The target is a SnoaL-like domain-containing protein from Pseudonocardiales.

Target sequence: MLDRKSHPHVEILRAIYADLSLLTEFASEDIVLHAAGPRDVMAAGSRGLMTGDYIGKRAVLAREKELFRRSGGALVMTPGDIVANDYFGAVLGRLTANRHGHRYEGEFCGLWRFHDGHIVEHWENAADWPAAERFFVDEFGDEAGAEPADTRSTK

Starting minibinder sequence: MRLSPEFRRAMIRLLARLYDGFADNPAEAFALHREFIRIMREDGGVYPDNNDPEVRAEFDEIYREAKELKRRRR

Predicted complex (target, then binder):
Amino acid sequence: MLDRKSHPHVEILRAIYADLSLLTEFASEDIVLHAAGPRDVMAAGSRGLMTGDYIGKRAVLAREKELFRRSGGALVMTPGDIVANDYFGAVLGRLTANRHGHRYEGEFCGLWRFHDGHIVEHWENAADWPAAERFFVDEFGDEAGAEPADTRSTK
Amino acid sequence: MRLSPEFRRAMIRLLARLYDGFADNPAEAFALHREFIRIMREDGGVYPDNNDPEVRAEFDEIYREAKELKRRRR
């Protein structure tokens, strides 16, 4: 096997997973993000943070911000494997997040499609989709300002 | 430079699964991701230059083939 420099897209993906706001710096205006739920949920037409397609930079950014908010501002994605070429990047890693005492931890994988150096399509997948759905979508009381088991509601 | 047949098959299979409801069988989907990553690392082949138009055309064909394959695998 010949030694090779890392493909530039590997460094782009590494940067994005370290700071998700960078996604919009590298995305095309018409980027599509796929959050793939189970087939029966998708067929029922349900839409949510963990289910459905997000079209365009604005929609993708809004989804990212909501995921970050629902993780108490503590969403961490740690890639373990990153490979890429001109057209695709593939990532395996772990995601951890916390929201007012509720913790999510699980494996994720993502496929990234590039065109002319811009991200045009991304598939986001959780190994334990039901757990991710419960954590990011279910109500644990009010938003981050709520203290679900805390009797000091005057905070 | 042309993509290996093994790489093409792995990419087509992965993309077809991604288009077809990844969450229903995450173990298979992760296995396809690991296999794709393994092939890219262990191919012994050369990653083509970022801007080789012949390689770009091959990726465009892979994309189309994956969409066709997902319909047949249902």

Every structure and binding outcome described here is computed rather than measured.

The first mutant of the binder, L18V+D60E, leaves predicted affinity about where it was. In helix 1, valine packs against the target's L111 and W123 as leucine did. In helix 3, glutamate gives up the hydrogen bond and packing that D60 made with the target's Y87, which suggests that this contact is dispensable. The starting design remains the parent sequence, the best so far and the basis for the next mutant.

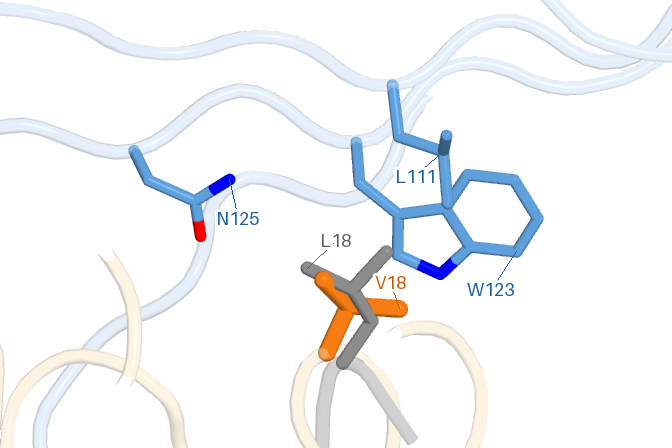
L18V beside target residues L111, W123 and N125, with the old side chain gray, the new one orange and the target's residues blue. These views use one predicted model apiece and draw its polar contacts as dashes; the text counts only contacts that most of the models share.

With A29M+R41Q, predicted affinity rises sharply. Both positions lie in helix 2. A29 had no steady partner, whereas the longer methionine reaches the target's N125. Glutamine at 41 surrenders a salt bridge to the target's D81 but stays against V83. Elsewhere, binder F22 trades the target's N125 for R39 and M42. Methionine may fill unused space, although the two changes cannot be credited separately. Both enter the parent sequence.

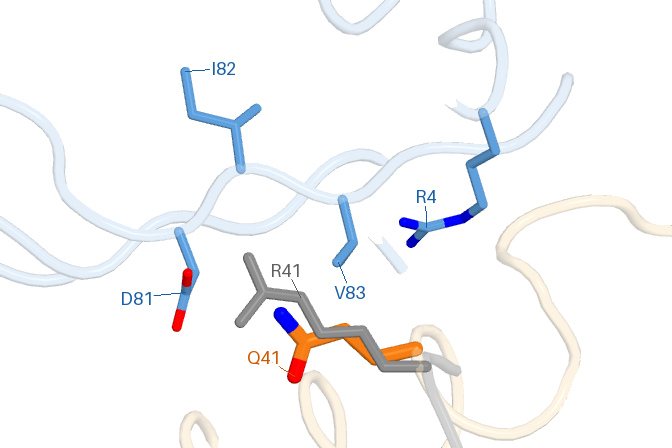
R41Q with target residues R4, D81, I82 and V83.

F30K+Y63F is predicted to be severely damaging. In helix 2, the F30 ring lay across the target's L92, E107, F108, C109, A126 and A127. Lysine retains only E107, with which it forms a salt bridge, probably poor compensation for uncovering a largely nonpolar patch. In helix 3, phenylalanine at 63 loses the tyrosine's contact with the target's F88 and only grazes W123, so it may share the blame.

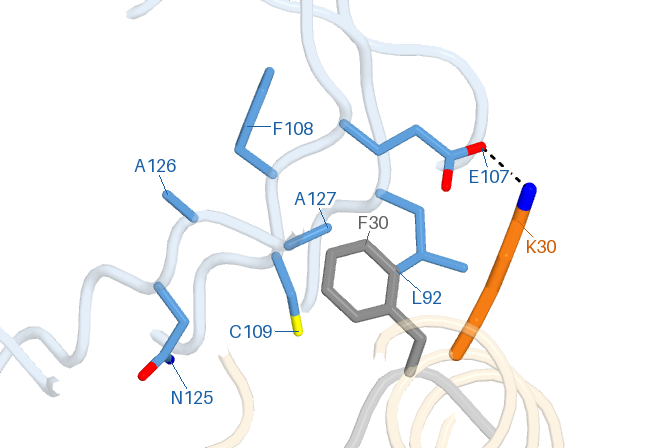
F30K among target residues including L92, E107, C109 and A127.

The mutant A23P+P48G comes out behind in the prediction. A23, in the loop after helix 1, nestled against the target's A36, G37 and W129 and made a backbone hydrogen bond with G37. Proline holds none of these contacts, plausibly because its ring restricts the backbone and removes the amide hydrogen. Position 48, in the loop after helix 2, makes only glancing contact before and after.

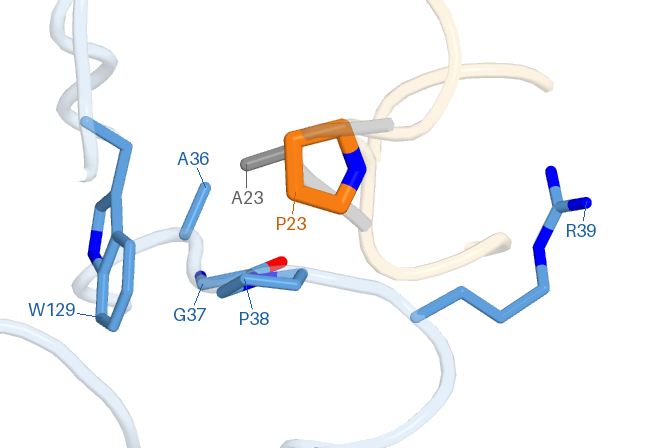
A23P next to the target's A36, G37, P38, R39 and W129.

L18A+F30L is predicted to be tolerated, without displacing the parent sequence. Alanine at 18 keeps the target's W123 but loses L111, and leucine at 30 packs only against the target's E107. The binder also shifts, so that its Y19 hydrogen-bonds to the target's E121 and its M29 meets the target's C109. These new contacts may offset what the smaller side chains give up.

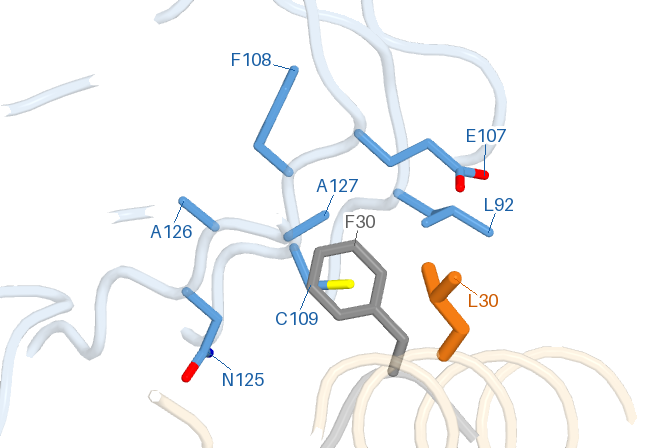
F30L with target residues including L92, E107, F108 and C109.

For G21D+F30L, predicted affinity falls. Leucine here keeps much of the ring's patch on the target: E107, F108, C109 and A127. G21 brushed the target's A36, G37 and M42, while aspartate finds no steady partner, and nearby binder A23 loses its backbone hydrogen bond. Since F30L was tolerated in the previous mutant, the likelier cause is that the loop fits less well without its glycine.

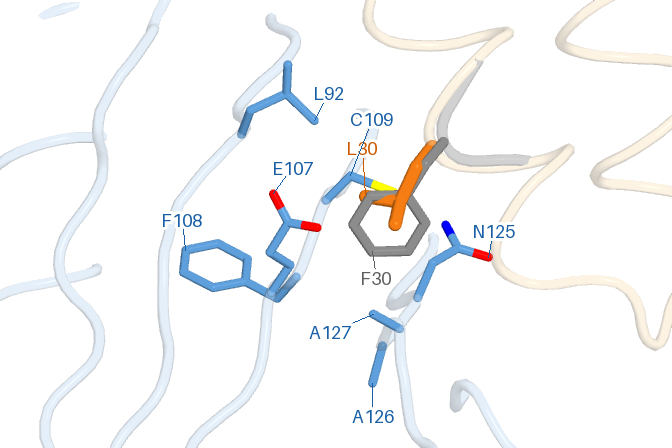
F30L, in the mutant with G21D, near the target's E107, F108, C109 and A127.

M40F+F59L is level with the parent sequence by the score and is not retained. Phenylalanine at 40, in helix 2, covers the target's V83, A84 and N85 as methionine did. Leucine at 59, in helix 3, still rests on the target's Y87 and F88. Both sites appear to accept more than one shape of hydrophobic side chain.

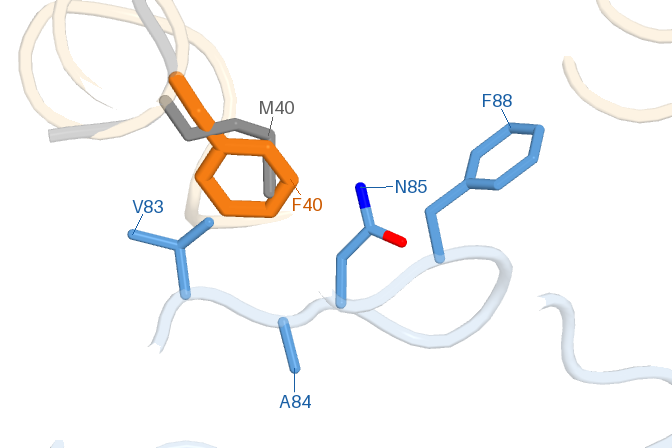
M40F alongside target residues V83, A84, N85 and F88.

The pair F7R+Q41E is inferior by the score. Glutamate at 41 still touches the target's V83 but brings a negative charge close to D81, so repulsion is a reasonable explanation. In helix 1, arginine loses the faint contact that F7 had with the target's N85. Its share of the loss cannot be separated from the glutamate's.

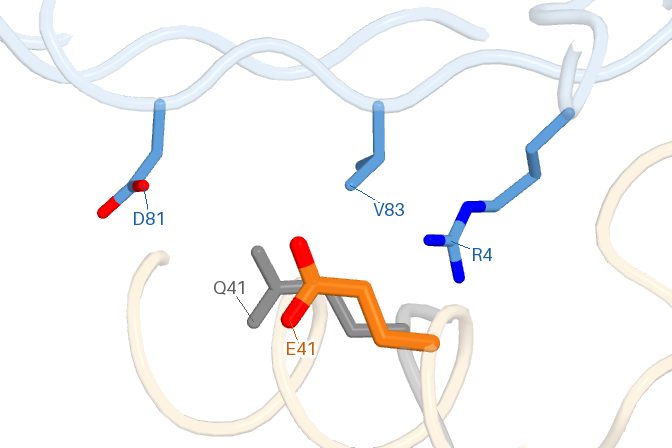
Q41E with the target's R4, D81 and V83.

L14F+D24L makes predicted affinity fall steeply. The loop residue D24 packed against the target's P38 and R39, engaging R39 through both a salt bridge and a hydrogen bond to its backbone. A leucine side chain can form neither bond, and the packing disappears too. In helix 1, phenylalanine at 14 scarcely reaches the target's L111, where leucine sat, so extra bulk brings no extra contact.

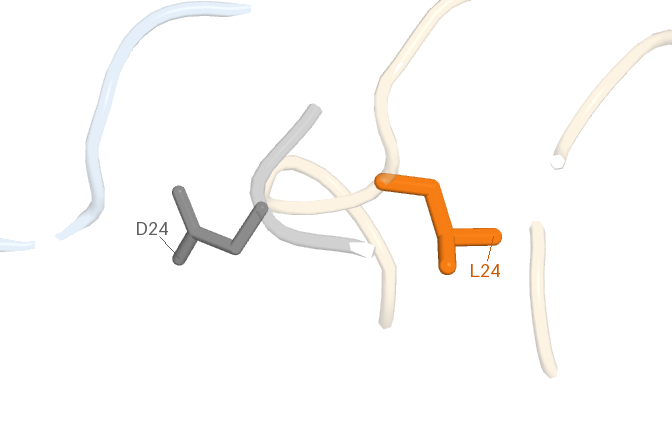
D24L, with the old binder laid onto the new pose and no target residue close enough to be drawn.

I37A+R56G comes out far behind in the prediction. From helix 2, I37 spanned the target's strand residues D81, V83, A90, V91 and L92, of which alanine reaches only V83. Glycine at 56 removes a contact with the target's Y87 and may also loosen helix 3. Lost hydrophobic burial at 37 is a likely contributor, though neither change is tested alone.

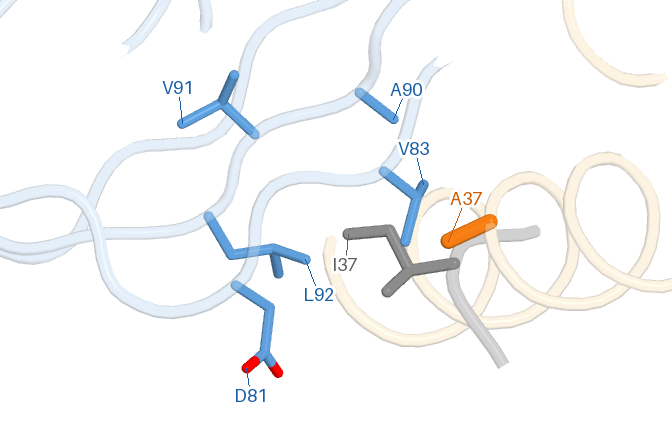
I37A facing target residues D81, V83, A90, V91 and L92.

With F30L+F36I, predicted affinity is essentially unchanged, and the parent sequence stands. Leucine holds on to the target's E107, C109 and A127. Further along helix 2, isoleucine at 36 meets the target's F88 in place of A90 and L111. This second tolerated appearance of F30L suggests that position 30 does not strictly require an aromatic ring.

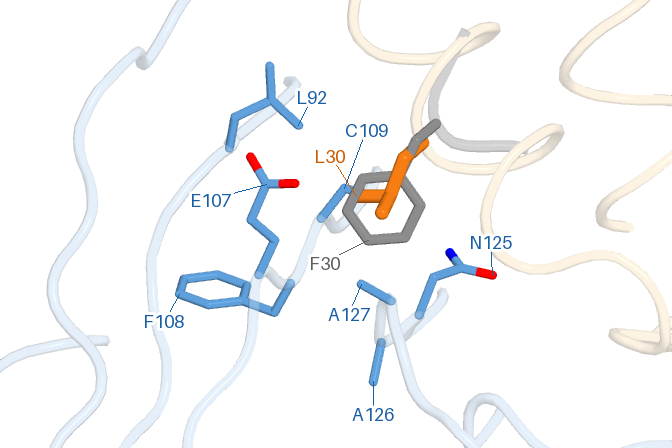
F30L, in the mutant with F36I, near the target's L92, E107, C109 and A127.

M11D+N50F is far inferior by the score. M11, in helix 1, lay against the target's F88 and L111, a nonpolar surface ill suited to a short, charged aspartate, which makes no lasting contact. Binder L14 and L18 lose contacts as well. In the second loop, phenylalanine exchanges the hydrogen bonds of N50 with the target's D86 and Y87 for packing against Y87 alone. Either loss could account for the result.

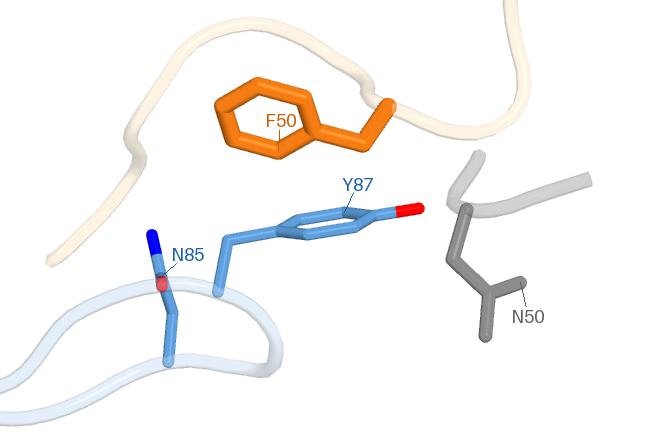
N50F with target residues N85 and Y87, the old binder laid onto the new pose.

The changes L15A+F30I are predicted to be highly damaging. L15, in helix 1, bridged the target's F88 and W123, and alanine holds neither. Isoleucine at 30 keeps the target's L92, C109 and A127. Because leucine can be tolerated there with similarly reduced coverage, suspicion falls on L15A, although the β-branched isoleucine may also suit the helix less well.

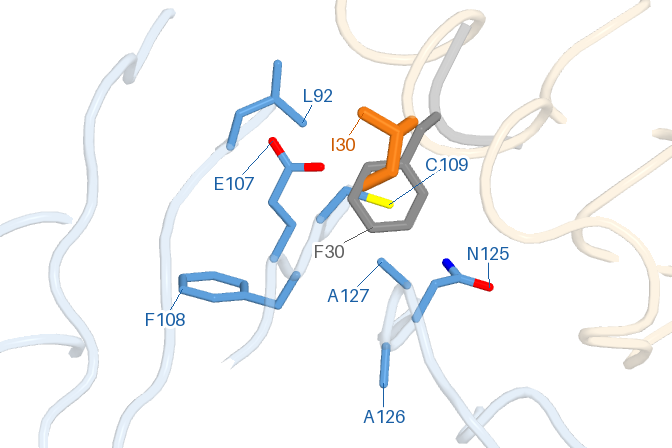
F30I amid target residues including L92, C109 and A127.

In L15R+F30E, predicted affinity falls by a wide margin. No reliable arrangement of the complex emerges, so the new contacts cannot be described. Both changes put charge where the parent sequence has hydrophobic packing, and glutamate at 30 would lie near the target's acidic E107. The cost of burying those charges is a plausible cause.

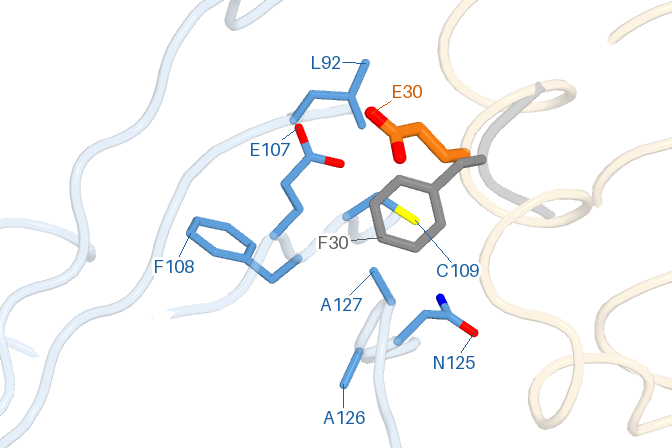
F30E laid onto the earlier design's pose, with target residues including L92, E107 and C109.

D24N+D52E comes out behind the parent sequence in the prediction. Loop position 52 has no steady target contact with either side chain, which points toward position 24. Asparagine is nearly the size of aspartate, yet it loses the hold on the target's P38 and R39, as leucine did. The negative charge, more than the shape, seems to secure this part of the binder.

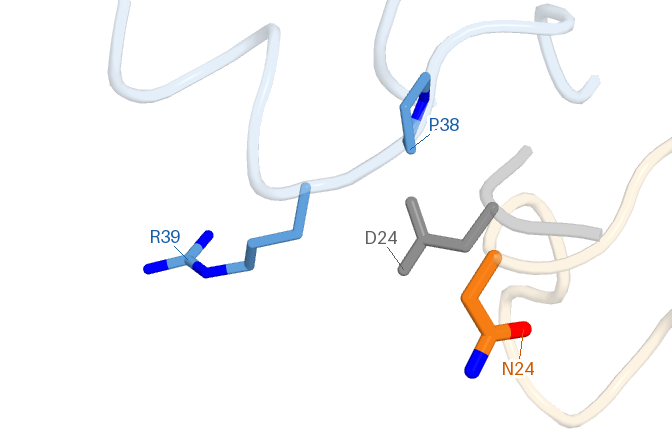
D24N beside the target's P38 and R39.

L18V+P48S is predicted to be advantageous. Valine again preserves packing with the target's L111 and W123, while serine only skims its H7 and D86. Elsewhere, binder D20 gains a salt bridge to the target's R39, and binder Q41 a hydrogen bond to the target's D81. L18V brought no gain alongside D60E, so releasing the loop from proline may be what helps, but the local contacts do not explain the improvement. Both changes join the parent sequence.

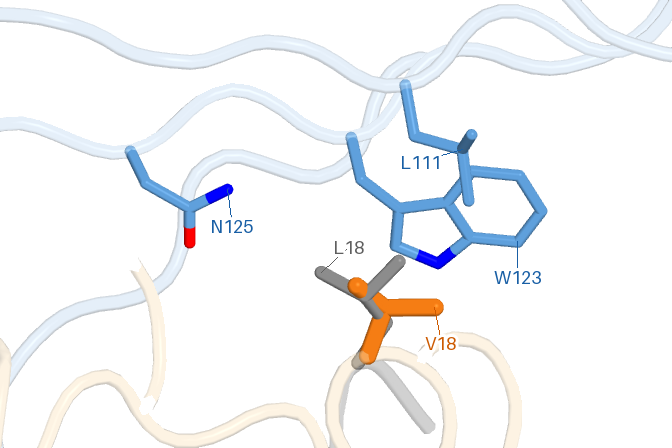
L18V, in the mutant with P48S, near target residues L111, W123 and N125.

With N50Q+F59Y, predicted affinity rises. Glutamine, one methylene longer than asparagine, keeps the backbone hydrogen bond to the target's D86, adds hydrogen bonds to the backbone of D86, F114 and D116, and packs against Y87. Tyrosine at 59 preserves the ring's contacts with the target's Y87 and F88 and gains a hydrogen bond to N85. Binder S48 also engages the target's N85 and D86. The richer polar network probably outweighs the approach of binder D49 to the like-charged target D86, though neither change is isolated. Both are kept.

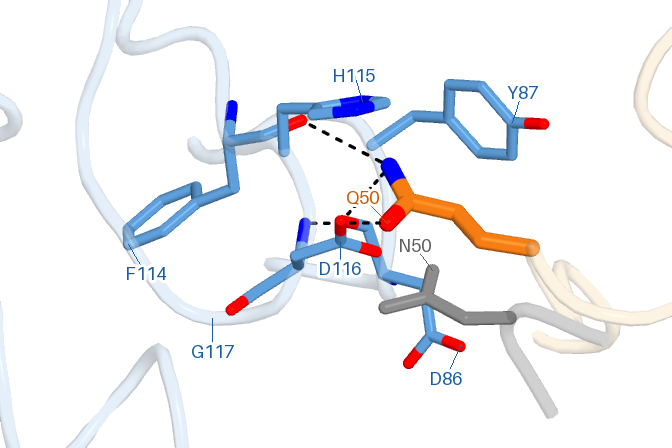
N50Q with target residues including D86, Y87, F114 and D116.

The best design overall is this last mutant, which carries L18V+A29M+R41Q+P48S+N50Q+F59Y and is far superior to the starting design by the score.

Final sequence: MRLSPEFRRAMIRLLARVYDGFADNPAEMFALHREFIRIMQEDGGVYSDQNDPEVRAEYDEIYREAKELKRRRR

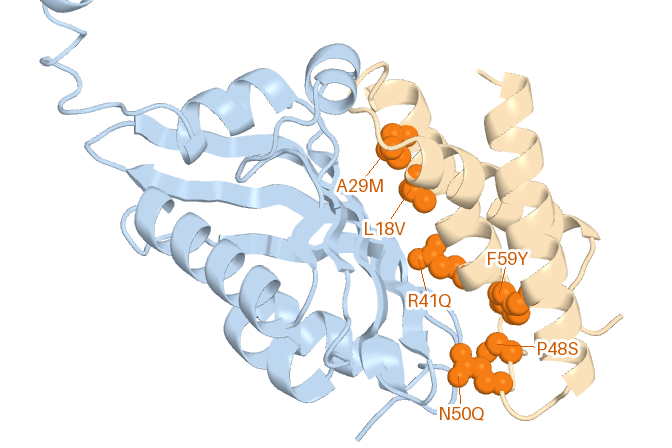
The whole final complex, with the target pale blue, the binder pale orange and the side chains that differ from the start as orange spheres.

The predictions favor a binder that lays hydrophobic side chains across the target's strands and fastens to its loops with polar contacts. Since changes came in pairs, the preferences of single positions are inferences. In helix 1, binder positions 11, 14 and 15 suit methionine or leucine, as in the starting design, against the target's F88 and L111, while 18 can be smaller. In helix 2, position 30 favors phenylalanine or leucine near the target's C109, and 37 a bulky aliphatic residue over its V83 and L92. Methionine at 29 together with neutral glutamine at 41 gives the largest predicted gain, and positions 36 and 40 accept other hydrophobic shapes.

In the binder's first loop, the predictions favor G21, A23 and a negatively charged D24 facing the target's G37 to R39. Around the target's N85 to F88, they favor the hydrogen-bonding binder residues S48, Q50 and Y59. They disfavor charge at binder positions 11, 15 and 30, truncation to alanine at 15 or 37, proline at 23, loss of the charge at 24, and an acidic side chain at 21 or 41.